Scientist: The target is a luciferase domain-containing protein from Agarivorans, possibly just one domain: MVLLVEGRRFITQQSSLKQQLHHWLEAQQGVSSVFWPNDKGGFYGFRYKECEFAHFHQSDELDLKLGKNTIAKLGLERPVRSLVHPKRSAGSAWIELAFSDSQDLEKIKDLVKLTISQL

The starting design is an 88-residue minibinder: MNEKLMKIAREQIEAAKELMEEIREATTDETINFMAANMGYDENALYEFVANGGAASDLASDAYIYVDDIQTDYKDLLKKLEEEEAAQ

Folding the sequences together gives this model.
């Protein structure tokens, strides 16, 4: 991992799967990436029509604003306890989606497309 | 009654937007520099700590997303009220 300081952009080493998902997200029409919380921070977030709809956590997971009705309709499971968002309610519009293989990435890509279609 | 509730929802949506921007800015160069200057932390270590998901970054992220969920609830309410008004 290489940490850049003193005015340089911080670059956190990402796993191969996270890099693939990151590249794919930036390739989606109308999607842009930002550093979170700012240009000195270590996470990437993603915007569509000026709305932040997703961001990475340090682990291999994407936090996605899919919408509470959609989450419920699709029967998606939430972690029993979020380490990053411990106060997140069962009614949250956001869901943490872990990935460990390419099949996980394809499912996440489908959910991202659905999220973007709702914006 | 719906007009008053719709006005409140619009106001809360805007207030949430402003608060979310303030939360994003709370983890800034000024905050890091203040900690380095006043609390005896090395500036590079603070950037590394924040960048690797340290407590300050996690708290800012948690607060931001918490406010975002509240804003979403108000947006959903406003949409329902607007649909009811259009149907009258």
């Amino acid at each position: 991992m290489v940490l850049l300081v003193e005015g340089r952009r911080f670059i956190t080493q990402q796993s191969s799967l996270k890099q693939q998902l990151h590249h794919w997200l930036e390739a989606q029409q109308g999607v842009s990436s930002v550093f979170w919380p700012n240009d000195k921070g270590g996470f990437y977030g993603f915007r569509y029509k000026e709305c932040e709809f997703a961001h990475f956590h340090q682990s291999d997971e994407l936090d996605l604003k899919l919408g509470k009705n959609t989450i419920a309709k699709l029967g998606l499971e939430r972690p029993v306890r979020s380490l990053v968002h411990p106060k997140r309610s069962a009614g949250s519009a956001w869901i943490e989606l872990a990935f460990s293989d390419s099949q996980d990435l394809e499912k996440i890509k489908d959910l991202v497309k659905l999220t973007i279609s709702q914006l | 009654m719906n007009e008053k509730l719709m006005k409140i929802a619009r106001e809360q949506i805007e207030a949430a937007k402003e608060l979310m921007e303030e939360i994003r800015e709370a983890t800034t160069d000024e905050t890091i520099n203040f900690m380095a200057a006043n609390m005896g932390y090395d500036e590079n270590a603070l950037y590394e700590f924040v960048a690797n998901g340290g407590a300050a970054s996690d708290l800012a992220s948690d607060a931001y997303i918490y406010v975002d969920d509240i804003q979403t609830d108000y947006k959903d309410l406003l949409k329902k009220l607007e649909e009811e008004e259009a149907a009258q």

What is the site like?

Colleague: It is largely strands, carrying the target's aromatic W36, F43, H55 and W94 and charged E52, D63 and K65. Nearby loops and helical turns supply D39, V84, H85, R88 and S92. All the structures and binding effects here come from computation, not measurement.

Scientist: The starting design has no reliable pose, so its contacts are unknown. Would ordering D to N at position 62, in helix 4, give me a better binder?

Colleague: No, a worse one is predicted. Removing that negative charge still leaves no dependable pose, so contacts cannot explain it.

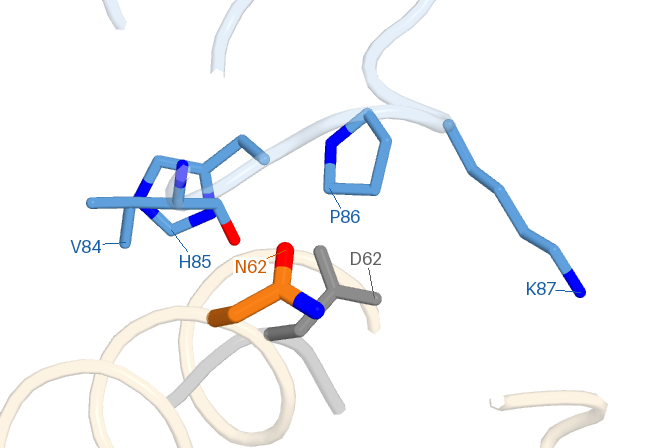
D to N at position 62 near target V84, H85 and K87, with the old side chain gray, the new orange and target residues blue. The close-ups each come from a single predicted structure, whose polar contacts are dashed; some don't hold up in repeat predictions, and the text doesn't count them.

Scientist: How would binding shift with N to S at position 52, in helix 3, whose contacts are also unknown?

Colleague: It is predicted to strengthen greatly, and this becomes the baseline. A pose emerges, yet binder S52 makes no steady target contact. The smaller side chain may help indirectly, through the binder's own packing.

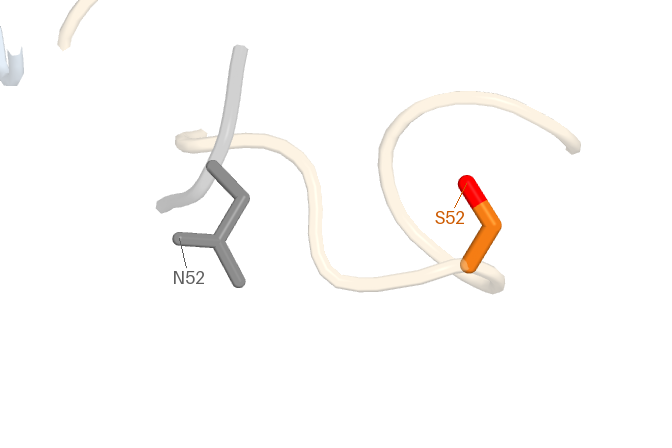
N to S at position 52, old binder overlaid on the new pose, with no target residue close enough to draw.

Scientist: Binder S57, in helix 4, grazes target G42 and F43. Does S to W at position 57 weaken or strengthen binding?

Colleague: It weakens sharply in the prediction, leaving no reliable pose. An indole is probably too bulky this close to the target.

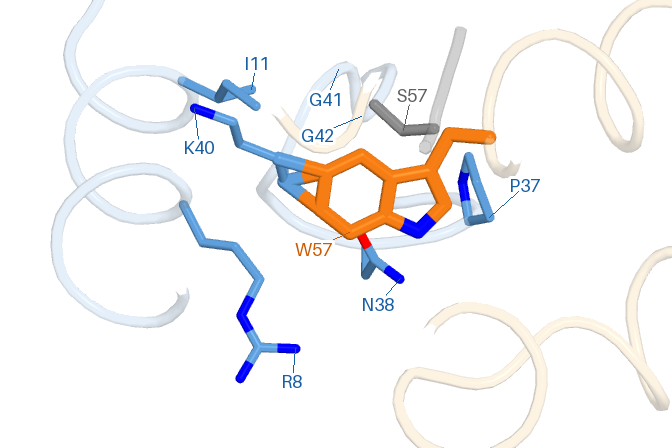
S to W at position 57, near target P37, N38 and G42.

Scientist: Consider T to S at position 27, A to Y at 60 and D to S at 68. Loop residue T27 brushes target D39, A60 brushes target N38 and F43, and D68 pairs with target K65 and hydrogen-bonds to W94. Is this mutant better?

Colleague: No, it is predicted to be far worse, with no settled pose. Losing the salt bridge is a plausible cause, but the changes cannot be separated.

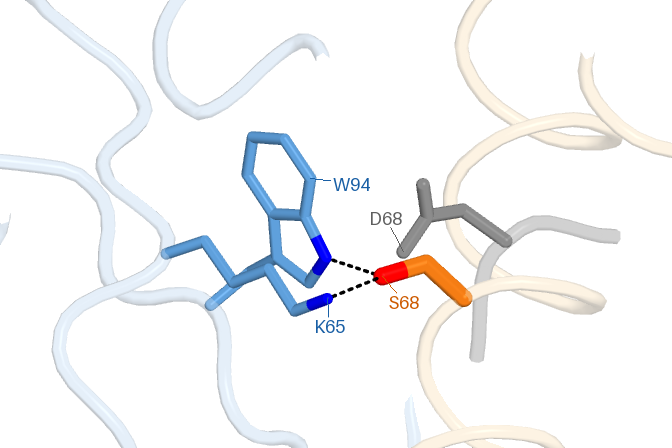
D to S at position 68, beside target K65 and W94.

Scientist: How would binding shift with T to R at position 27, L to E at 59 and Y to V at 64? T27 skims target D39, L59 has no steady partner, and Y64 hydrogen-bonds to target E52.

Colleague: It would likely weaken greatly, and the pose becomes uncertain. Valine cannot make that hydrogen bond, though either other change could contribute.

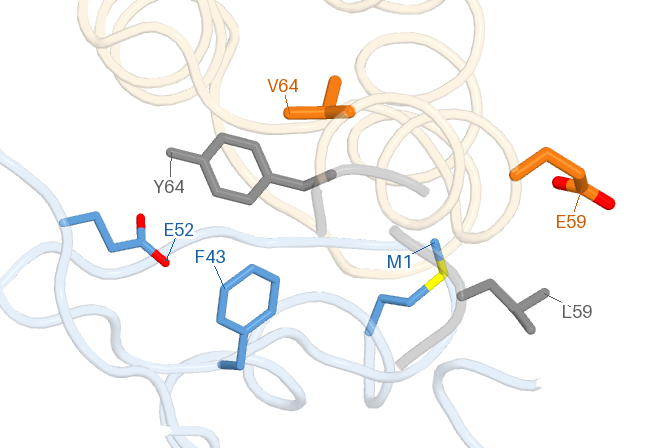
Y to V at position 64 and L to E at 59, with target F43 and E52.

Scientist: Binder R24, in helix 1, lies against target W36 and F43 and forms a salt bridge with E52. Does R to K at position 24 weaken or strengthen binding?

Colleague: Predicted binding weakens sharply, with no trustworthy pose. The charge is preserved, so this baseline may depend on arginine's reach or flat guanidinium group.

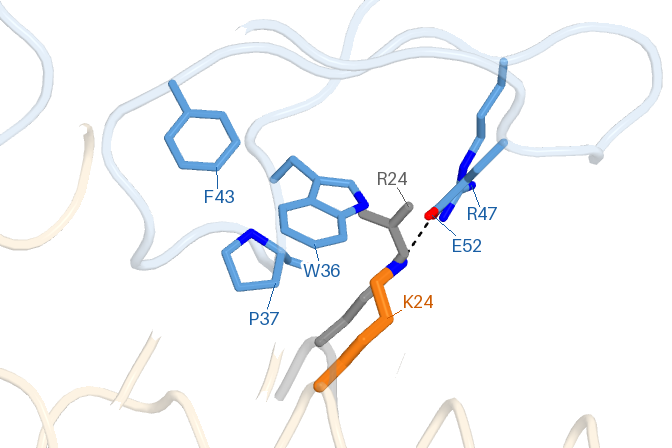
R to K at position 24, near target W36, F43 and E52.

Scientist: Would F to Y at position 49, I to H at 65 and T to S at 72 give a better binder? F49 has no steady partner, I65 rests on target H55, R88 and W94, and T72 packs against and hydrogen-bonds to target K65.

Colleague: No, a worse one is expected. Binder Y49 reaches target L83, and binder H65 hydrogen-bonds to H55 and touches D63 and W94, but loses R88. Binder S72 keeps only the hydrogen bond. Despite further gains elsewhere, giving up nonpolar packing may cost more.

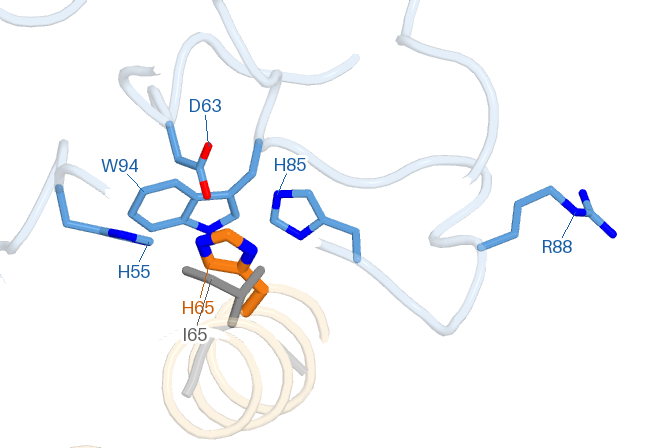
I to H at position 65, among target H55, D63, R88 and W94.

Scientist: How would binding shift with R to N at position 24, A to F at 60 and D to N at 62? R24 pairs with target E52, A60 skims target F43, and D62 hydrogen-bonds to target H85.

Colleague: It would likely weaken greatly, with no clear pose. Two charges vanish together, and either loss could matter.

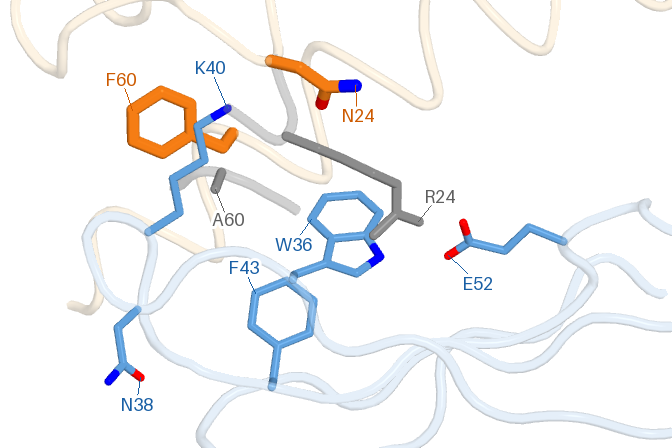
R to N at position 24 and A to F at 60, with target W36, F43 and E52.

Scientist: Do D to E at position 58, A to L at 60 and S to A at 61 weaken or strengthen binding? D58 hydrogen-bonds to the target's Q58 backbone and touches V84, while A60 brushes target F43 and S61 rests on it.

Colleague: They weaken it sharply in the model, leaving no firm pose. A longer acid might misplace the backbone hydrogen bond, but nothing isolates that.

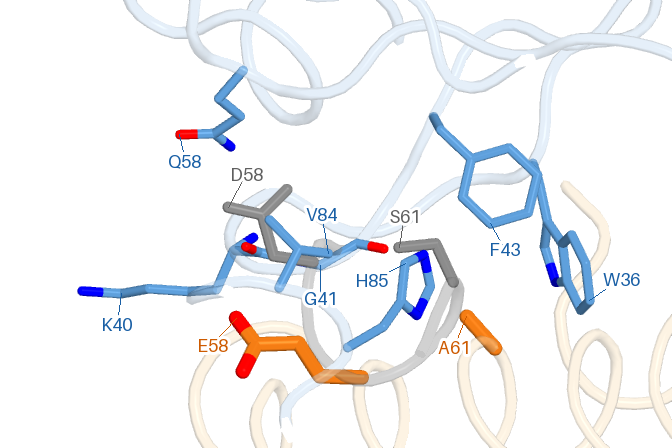
S to A at position 61 and D to E at 58, with target F43, Q58 and V84.

Scientist: Would M to K at position 20, A to M at 60 and D to N at 62 be better? M20 has no steady partner, A60 grazes target N38 and F43, and D62 contacts target H85.

Colleague: No, the prediction is far worse, without a dependable pose. Neutralizing position 62 is a recurring suspect.

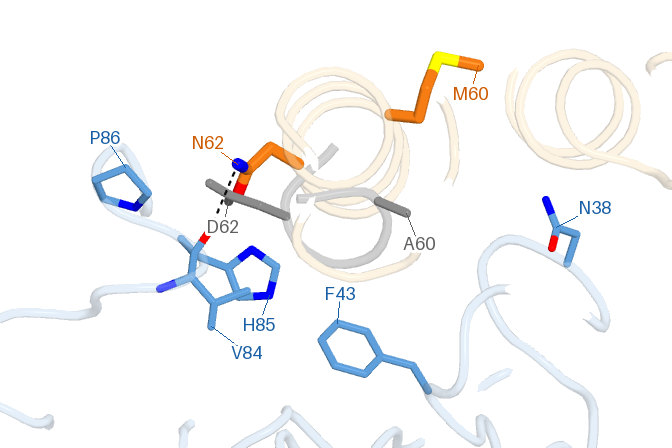
D to N at position 62 and A to M at 60, with target F43 and H85.

Scientist: How would binding shift with D to N at position 62 alone, now that D62 hydrogen-bonds to target H85?

Colleague: It would likely weaken greatly, and the pose is lost. Asparagine is nearly the same size, so the negative charge probably matters. This change could account for both combinations containing it.

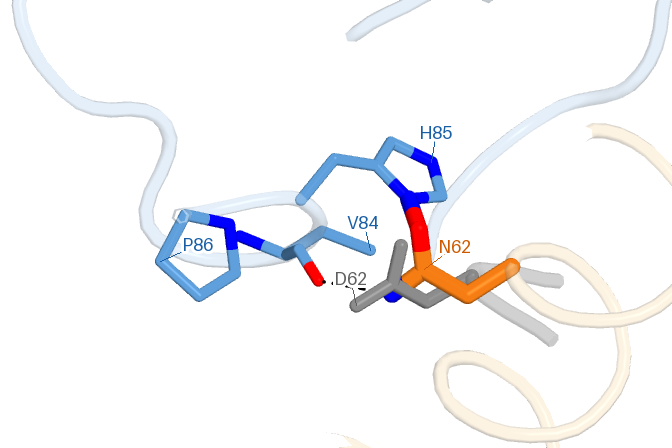
D to N at position 62, beside target V84, H85 and P86.

Scientist: Binder D68 forms a salt bridge with target K65 and both packs against and hydrogen-bonds to W94. Does D to E at position 68 weaken or strengthen binding?

Colleague: Modelled binding weakens sharply, with no secure pose. Charge alone seems insufficient, as one extra methylene may keep the carboxylate from serving both partners.

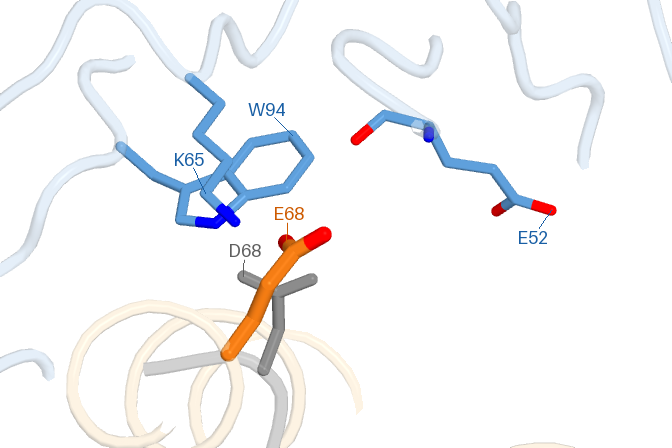
D to E at position 68, overlaid on the earlier pose near target K65 and W94.

Scientist: Binder T27 only skims target D39. Would T to Y at position 27 give me a better binder?

Colleague: No, a far worse one is predicted, lacking a reliable pose. So light a contact hardly explains it. Every replacement here accompanies a loss, so threonine may shape the binder's loop.

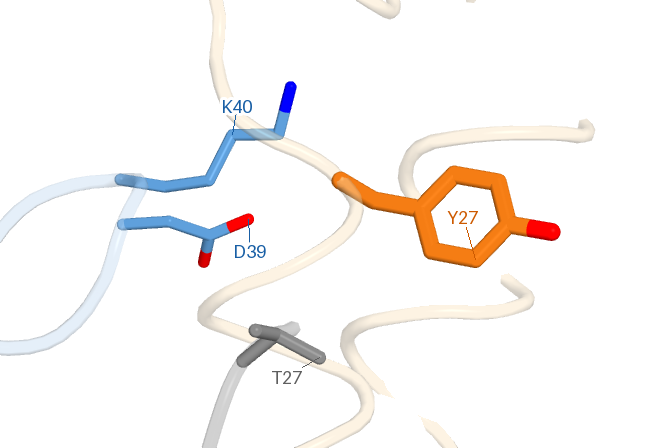
T to Y at position 27, overlaid on the earlier pose near target D39 and K40.

Scientist: How would binding shift with F to S at position 49, D to S at 58 and D to Y at 69? F49 has no steady partner, D58 hydrogen-bonds to the target's Q58 backbone, and D69 to target S92 and the A93 backbone.

Colleague: It would likely weaken greatly, with no convincing pose. Removing two aspartates that hold target loops could be responsible, as could losing the phenyl ring.

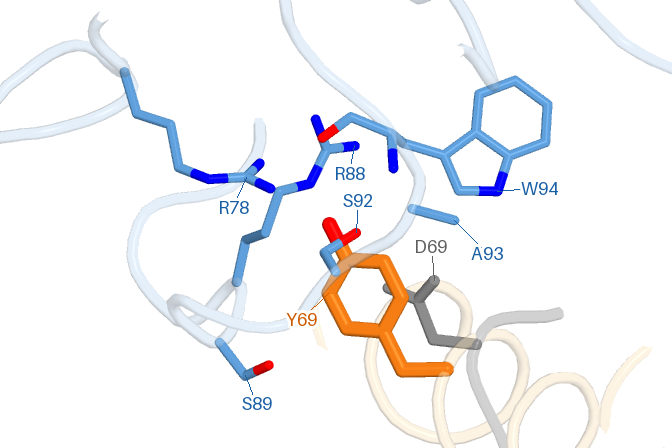
D to Y at position 69, overlaid on the earlier pose near target S92, A93 and W94.

Scientist: Do R to K at position 24, T to D at 28 and A to K at 60 weaken or strengthen binding? R24 contacts target W36, F43 and E52, T28 brushes target D39 and K40, and A60 brushes target N38 and F43.

Colleague: They strengthen predicted binding, and all three enter the baseline. Binder K24 keeps W36 and the E52 salt bridge, though near the target's positive R47. Binder D28 touches D39 despite their like charges. Binder K60 lies on W36 and hydrogen-bonds to the P37 backbone. Since K24 alone was unfavorable, its companions apparently compensate, perhaps through K60's long chain and polar tip.

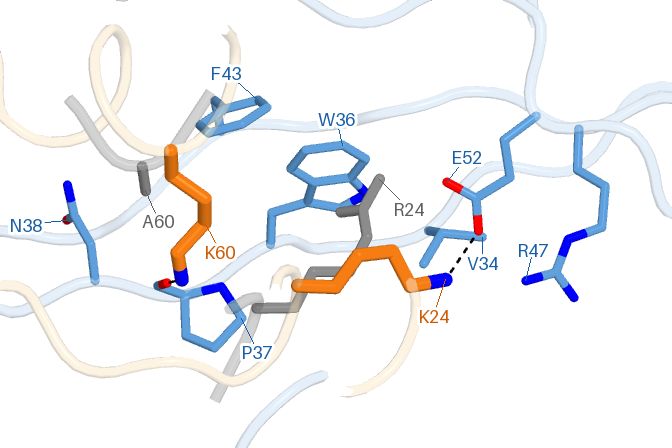
R to K at position 24 and A to K at 60, with target W36, P37 and E52.

Scientist: Binder S57 now rests on target F43. Would S to W at position 57 improve this baseline?

Colleague: No, it is again predicted to be far worse, with no clear pose. The same result on two baselines suggests there is little room.

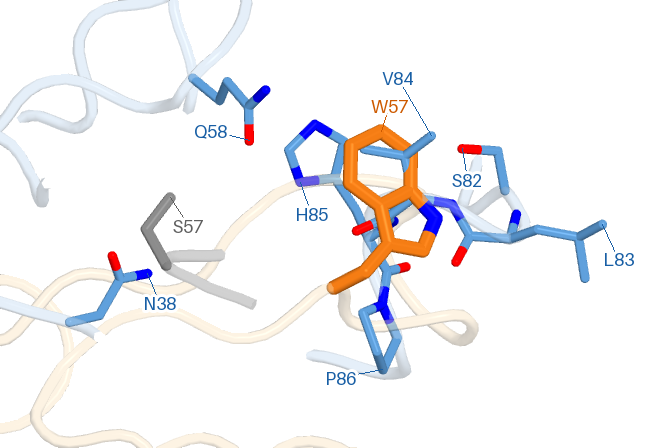
S to W at position 57, overlaid on the earlier pose near target N38, Q58 and V84.

Scientist: How would binding shift with K to M at position 24, A to V at 26 and A to K at 56? K24 contacts target W36 and pairs with E52, while A26 grazes target P37 and A56 grazes N38.

Colleague: It would likely weaken greatly, leaving the pose unresolved. Methionine cannot form the salt bridge, and the larger replacements for alanine may also crowd the interface.

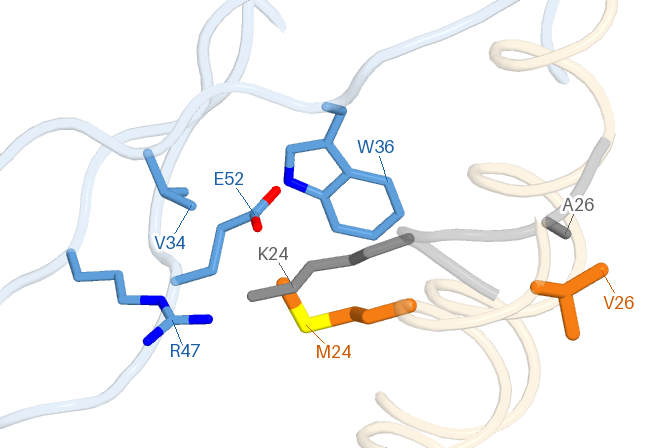
K to M at position 24 and A to V at 26, with target W36, R47 and E52.

Scientist: Do L to M at position 59, D to E at 62 and Y to K at 64 weaken or strengthen binding? L59 has no steady partner, D62 now pairs with target R81 and R88, and Y64 rests on target W36 and W94.

Colleague: They strengthen it greatly in the prediction, and all are kept. Binder M59 brushes target V84. Binder E62 packs on V84 and retains the R88 salt bridge, though near the acidic D63 and E96. Binder K64 lies along W36 and F43, hydrogen-bonds to H55 and takes over the E52 salt bridge from K24. Lysine's nonpolar stem and charged tip seem to suit that patch, but no single change can claim the gain.

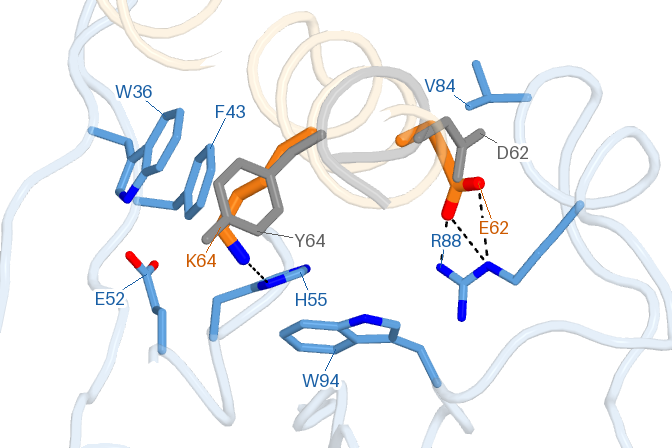
D to E at position 62 and Y to K at 64, with target W36, E52, H55 and R88.

Scientist: Which design is best overall?

Colleague: That one, with a confident interface and predicted binding far better than the start: MNEKLMKIAREQIEAAKELMEEIKEATDDETINFMAANMGYDENALYEFVASGGAASDMKSEAKIYVDDIQTDYKDLLKKLEEEEAAQ

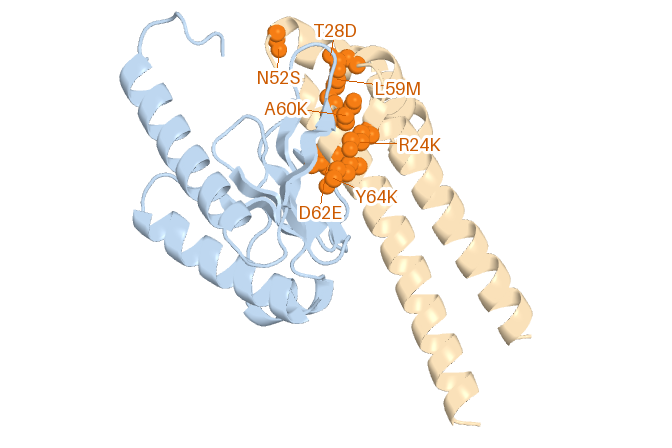
The final complex, target pale blue and binder pale orange, with side chains that differ from the start as orange spheres.

Scientist: What does this target want from a binder?

Colleague: The predictions favor an interface carried mainly by helix 4. Lysines at binder positions 60 and 64, supported by 24, cover the target's W36 and F43 patch, with a positive charge reaching E52. Position 62 wants an acid near target R88, and 68 a short aspartate for target K65 and W94. With less direct evidence, they favor isoleucine at 65 against target H55 and W94, and aspartates at 58 and 69 for the target's loops. Away from the main contacts, they prefer serine at 52 and threonine at 27. Avoid bulk at 57, neutralizing 62 or lengthening 68, and treat even conservative swaps as dependent on their neighbors.